Mutating a nanobody against a Paenibacillus acyl carrier protein

The target is an acyl carrier protein from an unclassified Paenibacillus.

Target sequence: MMTLPSSKAMTADLKHLIAEVIEKPELEYVLDMEQAIEEYGIDSMKIIRLIVLIESRFNIAFADEELVLDNFSTLQSIADKVLAKCGVHS

Starting nanobody, numbered sequentially along the chain: EVQLQESGGGLVQAGGSLRLSCAASGSTISNYIMGWYRQAPGKQREVVAVIIPTGRAFYVDSVKGRFTISRDNAKNTVYLQMNSLKPEDTAVYYCNVEDEEDYSRSEWGKGTLVTVSS

This is the structural model for those sequences.
Amino acid sequence: MMTLPSSKAMTADLKHLIAEVIEKPELEYVLDMEQAIEEYGIDSMKIIRLIVLIESRFNIAFADEELVLDNFSTLQSIADKVLAKCGVHS
Amino acid sequence: EVQLQESGGGLVQAGGSLRLSCAASGSTISNYIMGWYRQAPGKQREVVAVIIPTGRAFYVDSVKGRFTISRDNAKNTVYLQMNSLKPEDTAVYYCNVEDEEDYSRSEWGKGTLVTVSS
């Protein structure tokens, strides 16, 4: 049985993945959840890579209709979507 | 090094369809992330669609359900099927390739103009 991540643990995991995608691990602990991710230099390709890493890390799958890049604009919006998927599937 | 050449642009009436092609040379594209971007006059270049090596496709909301990105690895070519075209789809369309291992590397085509008249 897969354990549900807490909101805090999920946020930490997301910050780690984002730091990995932007190739700046030193930023992991200073990322602002409410800031637009494009302000960290995260372009369309990095968002796609992040989505794939999130699906793998949290063992979830976004539906095709959810794969609209506009839906992944802030760290908080991403976290909210991950939480909803984890809550629905667990 | 990958070189990209787009084709298939042109003038089309609203509601019509076009199929863009992006022929790649210099390397096989099967393990690269491939994308279509567009730039309308006076606007920033924006992503339209992206396809990753597994074949999964990502779209912006404005084209979802109307455009389809696909890849033919045997022909080393990426396509963008554009249906139900609208005047706001008018732009120069660019093909892009990204190296999965080097997030900072990308190569761009020279672009193909799509004009959708009302």

All structures and changes in binding described here are predictions, not measurements.

Step 1. For F58Y, predicted binding to the target is lower than for the template, the best design so far and here the starting nanobody. Phe58, in the binder's CDR2, packs against target Ile48, Ile51, Leu67 and Leu69. The tyrosine variant cannot be placed confidently, perhaps because a hydroxyl is costly to bury among these hydrocarbon side chains.

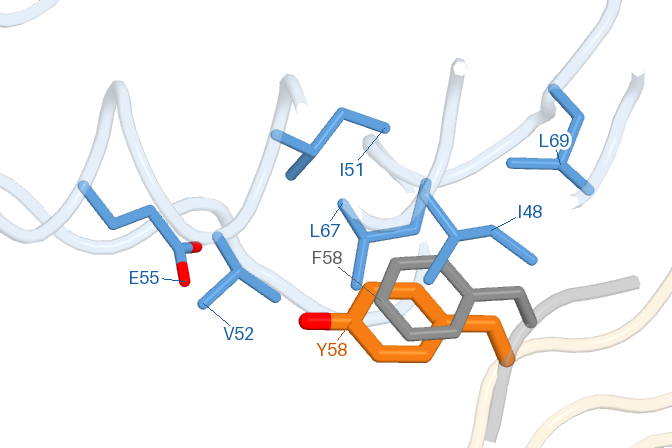
F58Y, with the old side chain in gray, the new one in orange, and target residues including Ile48, Ile51, Leu67 and Leu69 in blue. These views use one predicted model apiece and draw its polar contacts as dashes; the text goes by what most predictions agree on, which may be fewer bonds.

Step 2. Per the model, R56F probably impairs recognition of the target. Arg56, in CDR2, forms a salt bridge with target Glu55 and a hydrogen bond to the backbone of target Phe62. Phenylalanine can supply neither, which may explain why no reliable complex emerges.

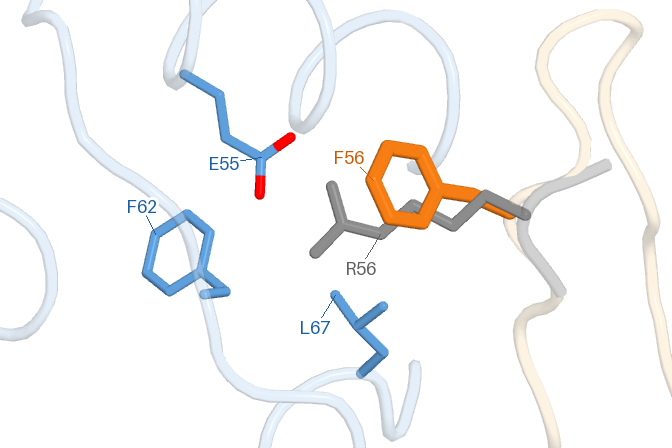
R56F overlaid on the template's pose, beside target Glu55, Phe62 and Leu67.

Step 3. Given N96Q, the variant is expected to roughly equal the template in binding the target. Asn96, in CDR3, only grazes target Met45, whereas the longer glutamine packs against it. The added contact brings no evident benefit, and Asn96 stays.

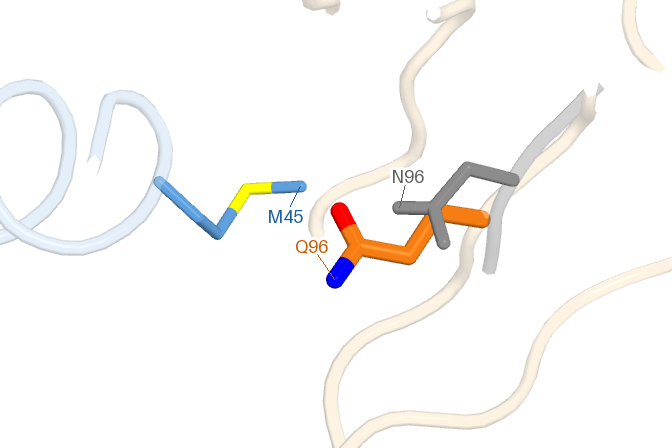
N96Q beside target Met45.

Step 4. For R56E, predicted binding is lower. The mutation replaces the positive partner of target Glu55 with a carboxylate, likely turning attraction into repulsion. The variant's position on the target is uncertain.

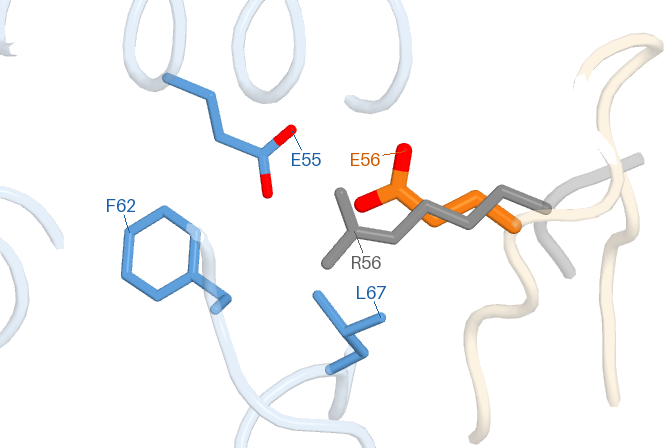
R56E with target Glu55, Phe62 and Leu67.

Step 5. Per the model, I33M probably enhances recognition of the target. Ile33, in CDR1, packs only on target Met45, while methionine also reaches target Ile48 and Arg49. Its long, flexible chain may fit this helical surface better than branched isoleucine does. The variant becomes the template.

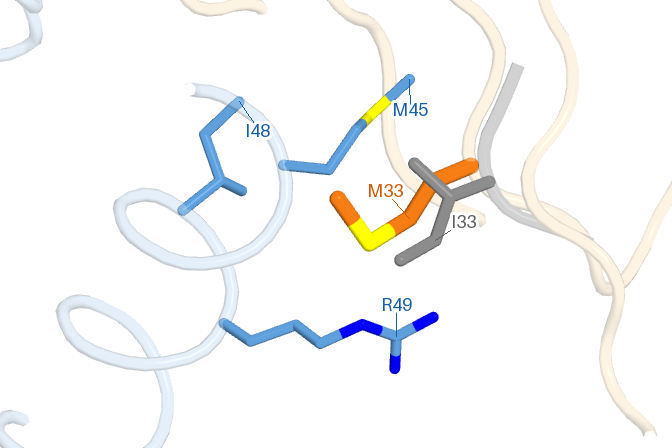
I33M with target Met45, Ile48 and Arg49.

Step 6. Given F58V, the variant is expected to fall far short of the template in binding. No dependable pose is found. Valine is hydrophobic, but probably too small to span target Ile48, Ile51, Leu67 and Leu69 as the phenyl ring does.

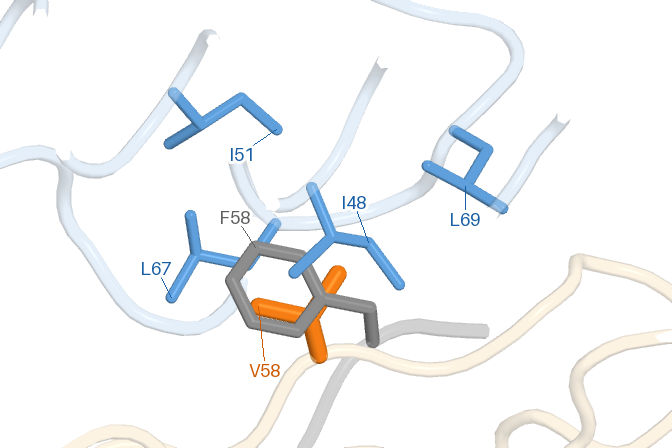
F58V with target Ile48, Ile51, Leu67 and Leu69.

Step 7. For I52Y, predicted binding is much lower. Ile52, in CDR2, makes only slight contact with target Ile48 and Val52, yet replacing it leaves the complex poorly defined. A light contact need not mean spare room, and the bulky ring may not fit.

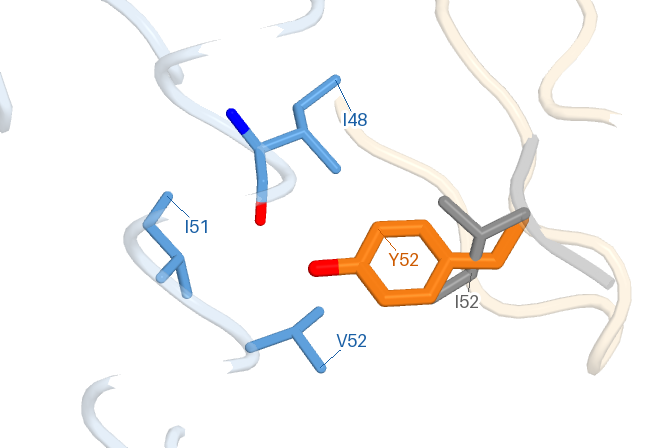
I52Y overlaid on the template's pose, near target Ile48, Ile51 and Val52.

Step 8. Per the model, R56Q/F58Y probably impairs recognition severely. Glutamine lacks the charge that pairs with target Glu55, and tyrosine brings a hydroxyl to the hydrophobic patch around target Ile48 and Leu67. No convincing pose results, and the loss cannot be apportioned between the two mutations.

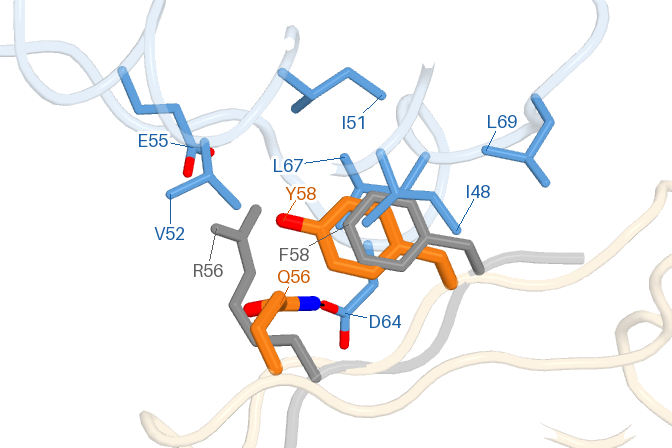
R56Q/F58Y with target residues including Ile48, Ile51, Glu55, Leu67 and Leu69.

Step 9. Given G35N, the variant is expected to bind far less well than the template. Gly35, in CDR1, just brushes target Met45, and the asparagine variant has no well-defined placement. The absence of a side chain here may be what leaves room for the surrounding packing.

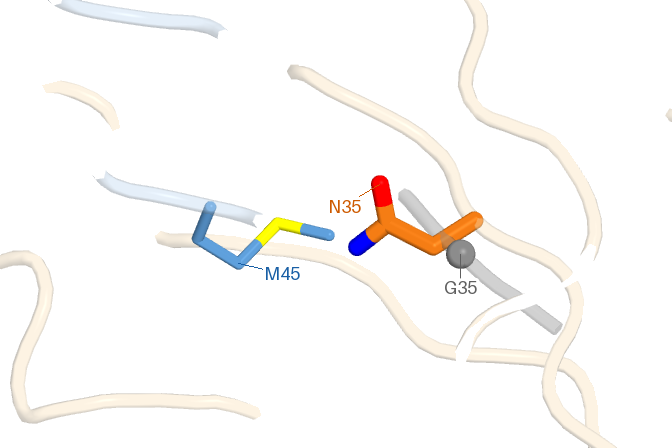
G35N beside target Met45.

Step 10. For R56E, now on the template carrying Met33, predicted binding is much lower. Once again the partner of target Glu55 and the Phe62 backbone is removed, and no reliable pose is obtained. Met33 apparently cannot offset the charge reversal.

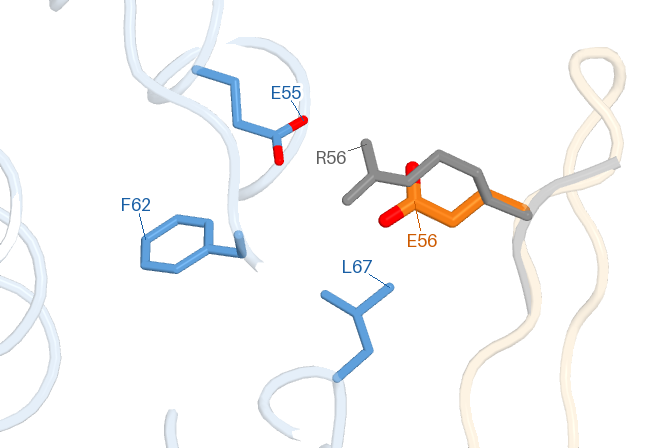
R56E overlaid on the template's pose, with target Glu55, Phe62 and Leu67.

Step 11. Per the model, Y59R probably enhances recognition greatly. Tyr59, in CDR2, forms backbone-to-backbone hydrogen bonds with target Leu67 and Leu69. Arginine keeps these and adds side-chain hydrogen bonds to the backbone of target Asp64 and Leu67. Its long reach and guanidinium donors suit backbone carbonyls, and its charge may complement this acidic stretch. Although binder Asp61 stops packing on target Val68, the variant becomes the template.

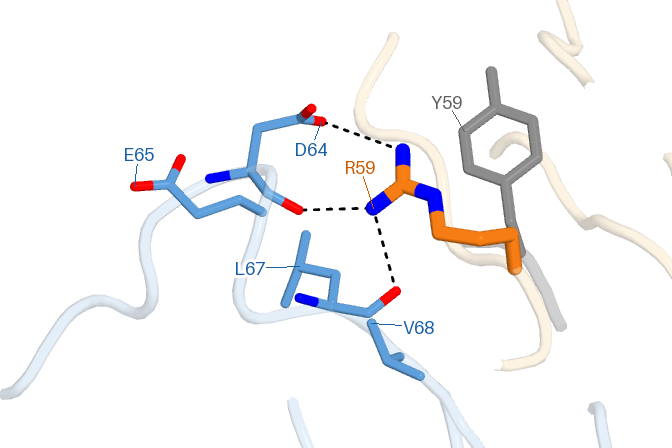
Y59R with target Asp64, Glu65, Leu67 and Val68.

Step 12. Given Y103Q, the variant is expected to bind about as well as the template. In the template, Tyr103 of CDR3 both hydrogen-bonds to and packs on target Arg49. Glutamine retains only the packing, suggesting that the ring and the hydrogen bond contribute little. The template is unchanged.

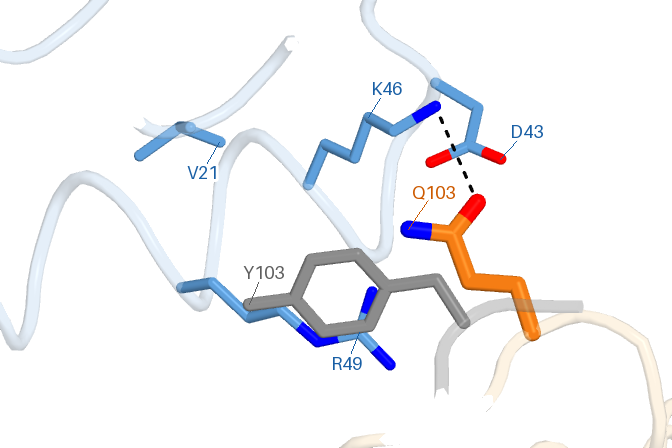
Y103Q with target Val21, Asp43, Lys46 and Arg49.

Step 13. For R56L, predicted binding is much lower. Besides its bonds to target Glu55 and Phe62, Arg56 now packs on target Leu67. Leucine could in principle provide such packing, but the variant cannot be positioned with confidence, so hydrophobic contact alone seems insufficient.

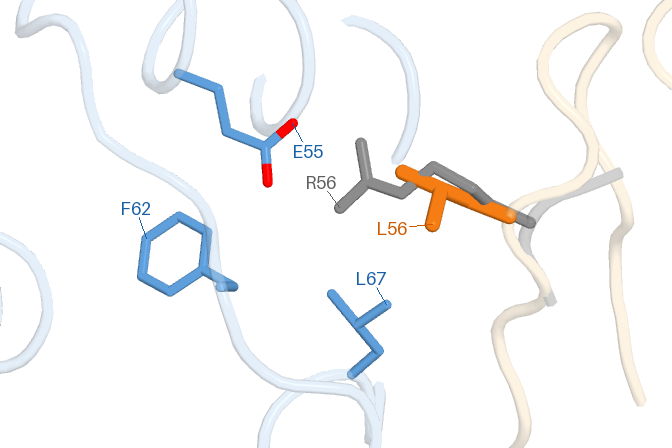
R56L with target Glu55, Phe62 and Leu67.

Step 14. Per the model, R56K probably leaves recognition intact. Lysine preserves the salt bridge with target Glu55 and the packing on Leu67, but loses the hydrogen bond to the Phe62 backbone. Set against the neutral and acidic replacements, this points to positive charge as the essential feature. With no clear gain, Arg56 stays.

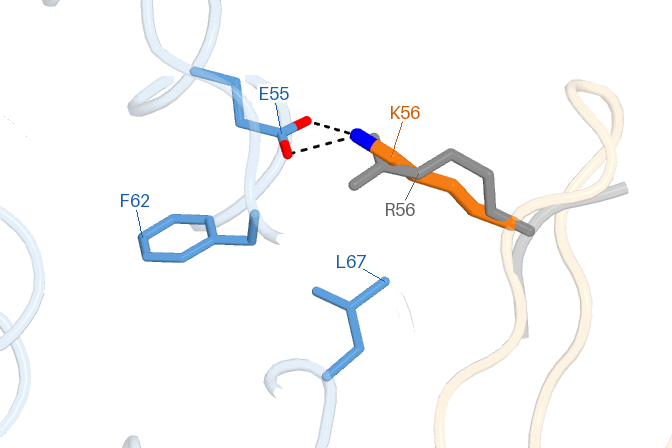
R56K with target Glu55, Phe62 and Leu67.

Step 15. Given F58Y alone on the current template, the variant is expected to fall short in binding. This time the complex is well defined, and tyrosine packs on the same target residues as phenylalanine: Ile48, Ile51, Leu67 and Leu69. The contacts do not explain the loss, although an unfavorably buried hydroxyl remains plausible.

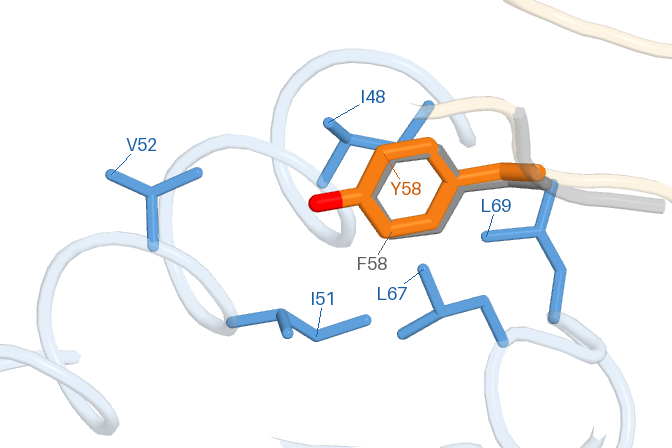
F58Y with target Ile48, Ile51, Val52, Leu67 and Leu69.

Step 16. For G35L, predicted binding is lower. Leucine makes no consistent target contact in place of glycine's faint one with Met45. Binder Arg59 gains packing on target Val68, but binder Val47, Val50 and Tyr103 lose theirs on target Leu69, Met45 and Arg49, respectively. A side chain at position 35 seems to disturb the wider fit.

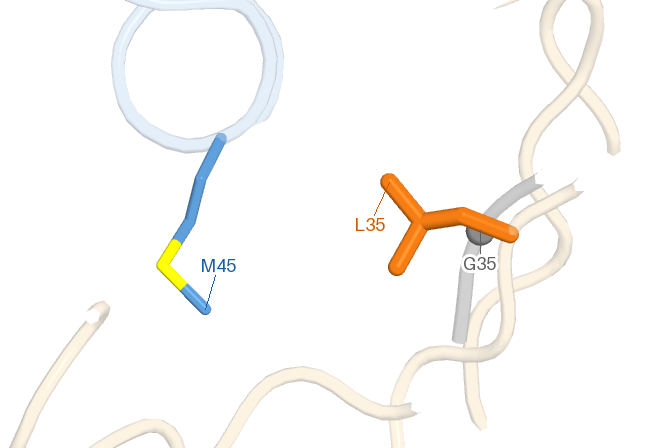
G35L near target Met45.

Step 17. Per the model, M33V probably leaves recognition intact. Valine packs on target Met45 but does not reach Ile48 or Arg49, and binder Glu98 also loses its packing on Met45. Methionine's extra contacts thus appear dispensable in this template, so they are at best a partial explanation of step 5. Met33 is retained.

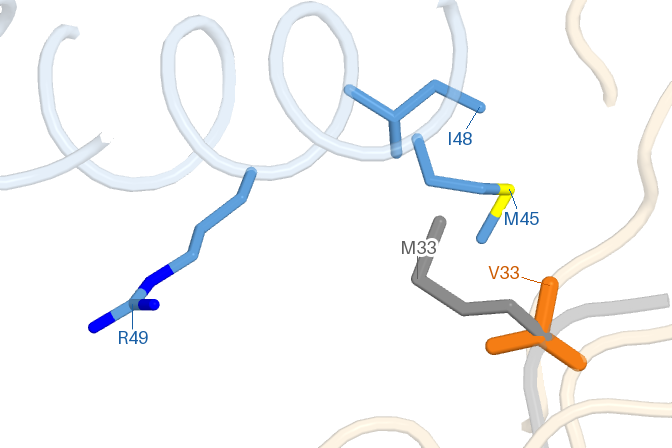
M33V with target Met45, Ile48 and Arg49.

Step 18. Given R59G, the variant is expected to bind less well than the template. The backbone-to-backbone hydrogen bonds with target Leu67 and Leu69 survive, but the side-chain bonds to Asp64 and Leu67 disappear. Binder Tyr103 gains packing on target Lys46, while binder Asp61 comes close to the like-charged target Asp70. The loss supports a role for the arginine side chain itself.

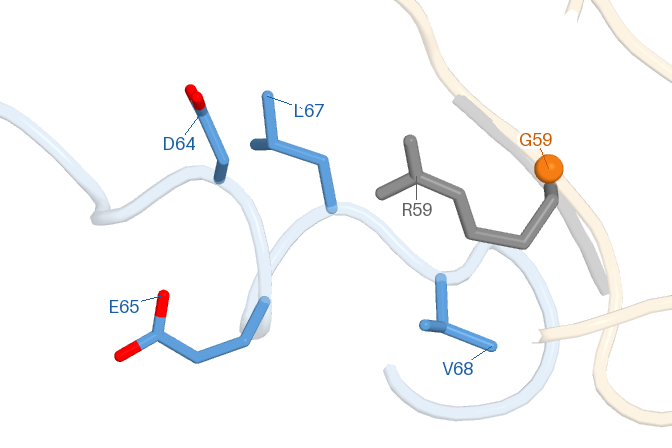
R59G with target Asp64, Glu65, Leu67 and Val68.

Step 19. For M34I/Y103P, predicted binding is higher. Ile34, in CDR1, only skims target Met45, as methionine did. Pro103 keeps the packing on target Arg49 but gives up tyrosine's hydrogen bond. These contacts do not account for the gain. Proline may stiffen CDR3, or isoleucine may alter the nanobody's internal packing, but neither mutation is tested alone. Both are carried forward.

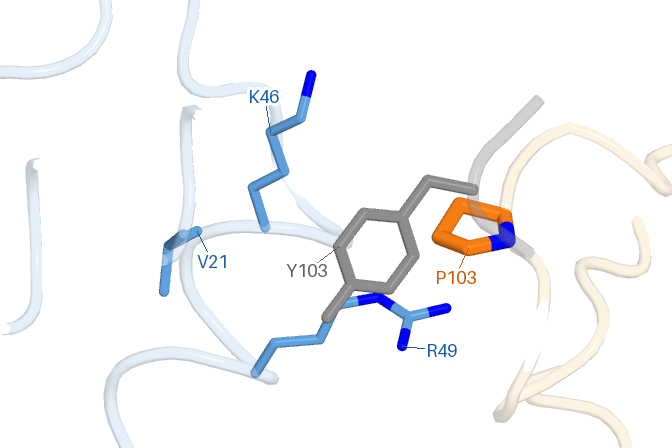
Y103P with target Val21, Lys46 and Arg49.

The best design overall carries I33M/M34I/Y59R/Y103P. Its modelled interface is confident, and it is predicted to bind far better than the starting nanobody.

Final sequence: EVQLQESGGGLVQAGGSLRLSCAASGSTISNYMIGWYRQAPGKQREVVAVIIPTGRAFRVDSVKGRFTISRDNAKNTVYLQMNSLKPEDTAVYYCNVEDEEDPSRSEWGKGTLVTVSS

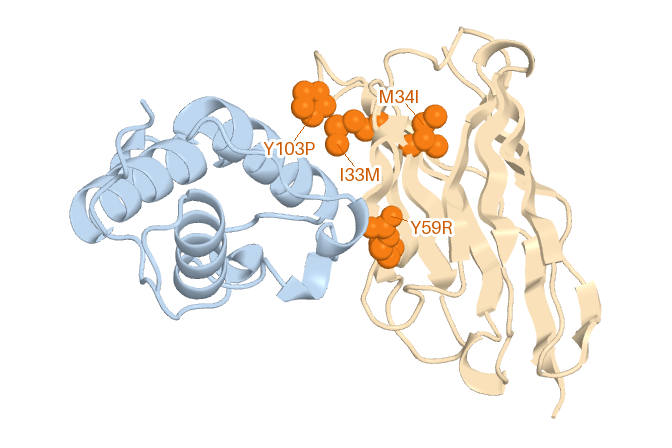
The final complex, with the target in pale blue, the binder in pale orange, and side chains that differ from the start as orange spheres.

For this target, the predictions favor an interface built around three CDR2 positions. Position 56 needs a positive side chain, arginine or lysine, to pair with target Glu55. Position 58 does best with phenylalanine against target Ile48, Ile51, Leu67 and Leu69. Position 59 pairs its backbone with target Leu67 and Leu69, and does best with arginine, which also bonds to the backbone of Asp64 and Leu67.

Around this core, binder Met33, Val47 and Val50 provide nonpolar packing along target Ser44, Met45, Ile48 and Leu69, with valine also tolerated at position 33. Target Arg49 is met by a salt bridge from binder Glu98, backbone hydrogen bonds from Asp99 and Glu100, and packing from Pro103, which is favored in combination with Ile34. The predictions argue against neutral or acidic residues at position 56, a hydroxyl or a small side chain at 58, glycine at 59, a bulky ring at 52, and added bulk in place of Gly35.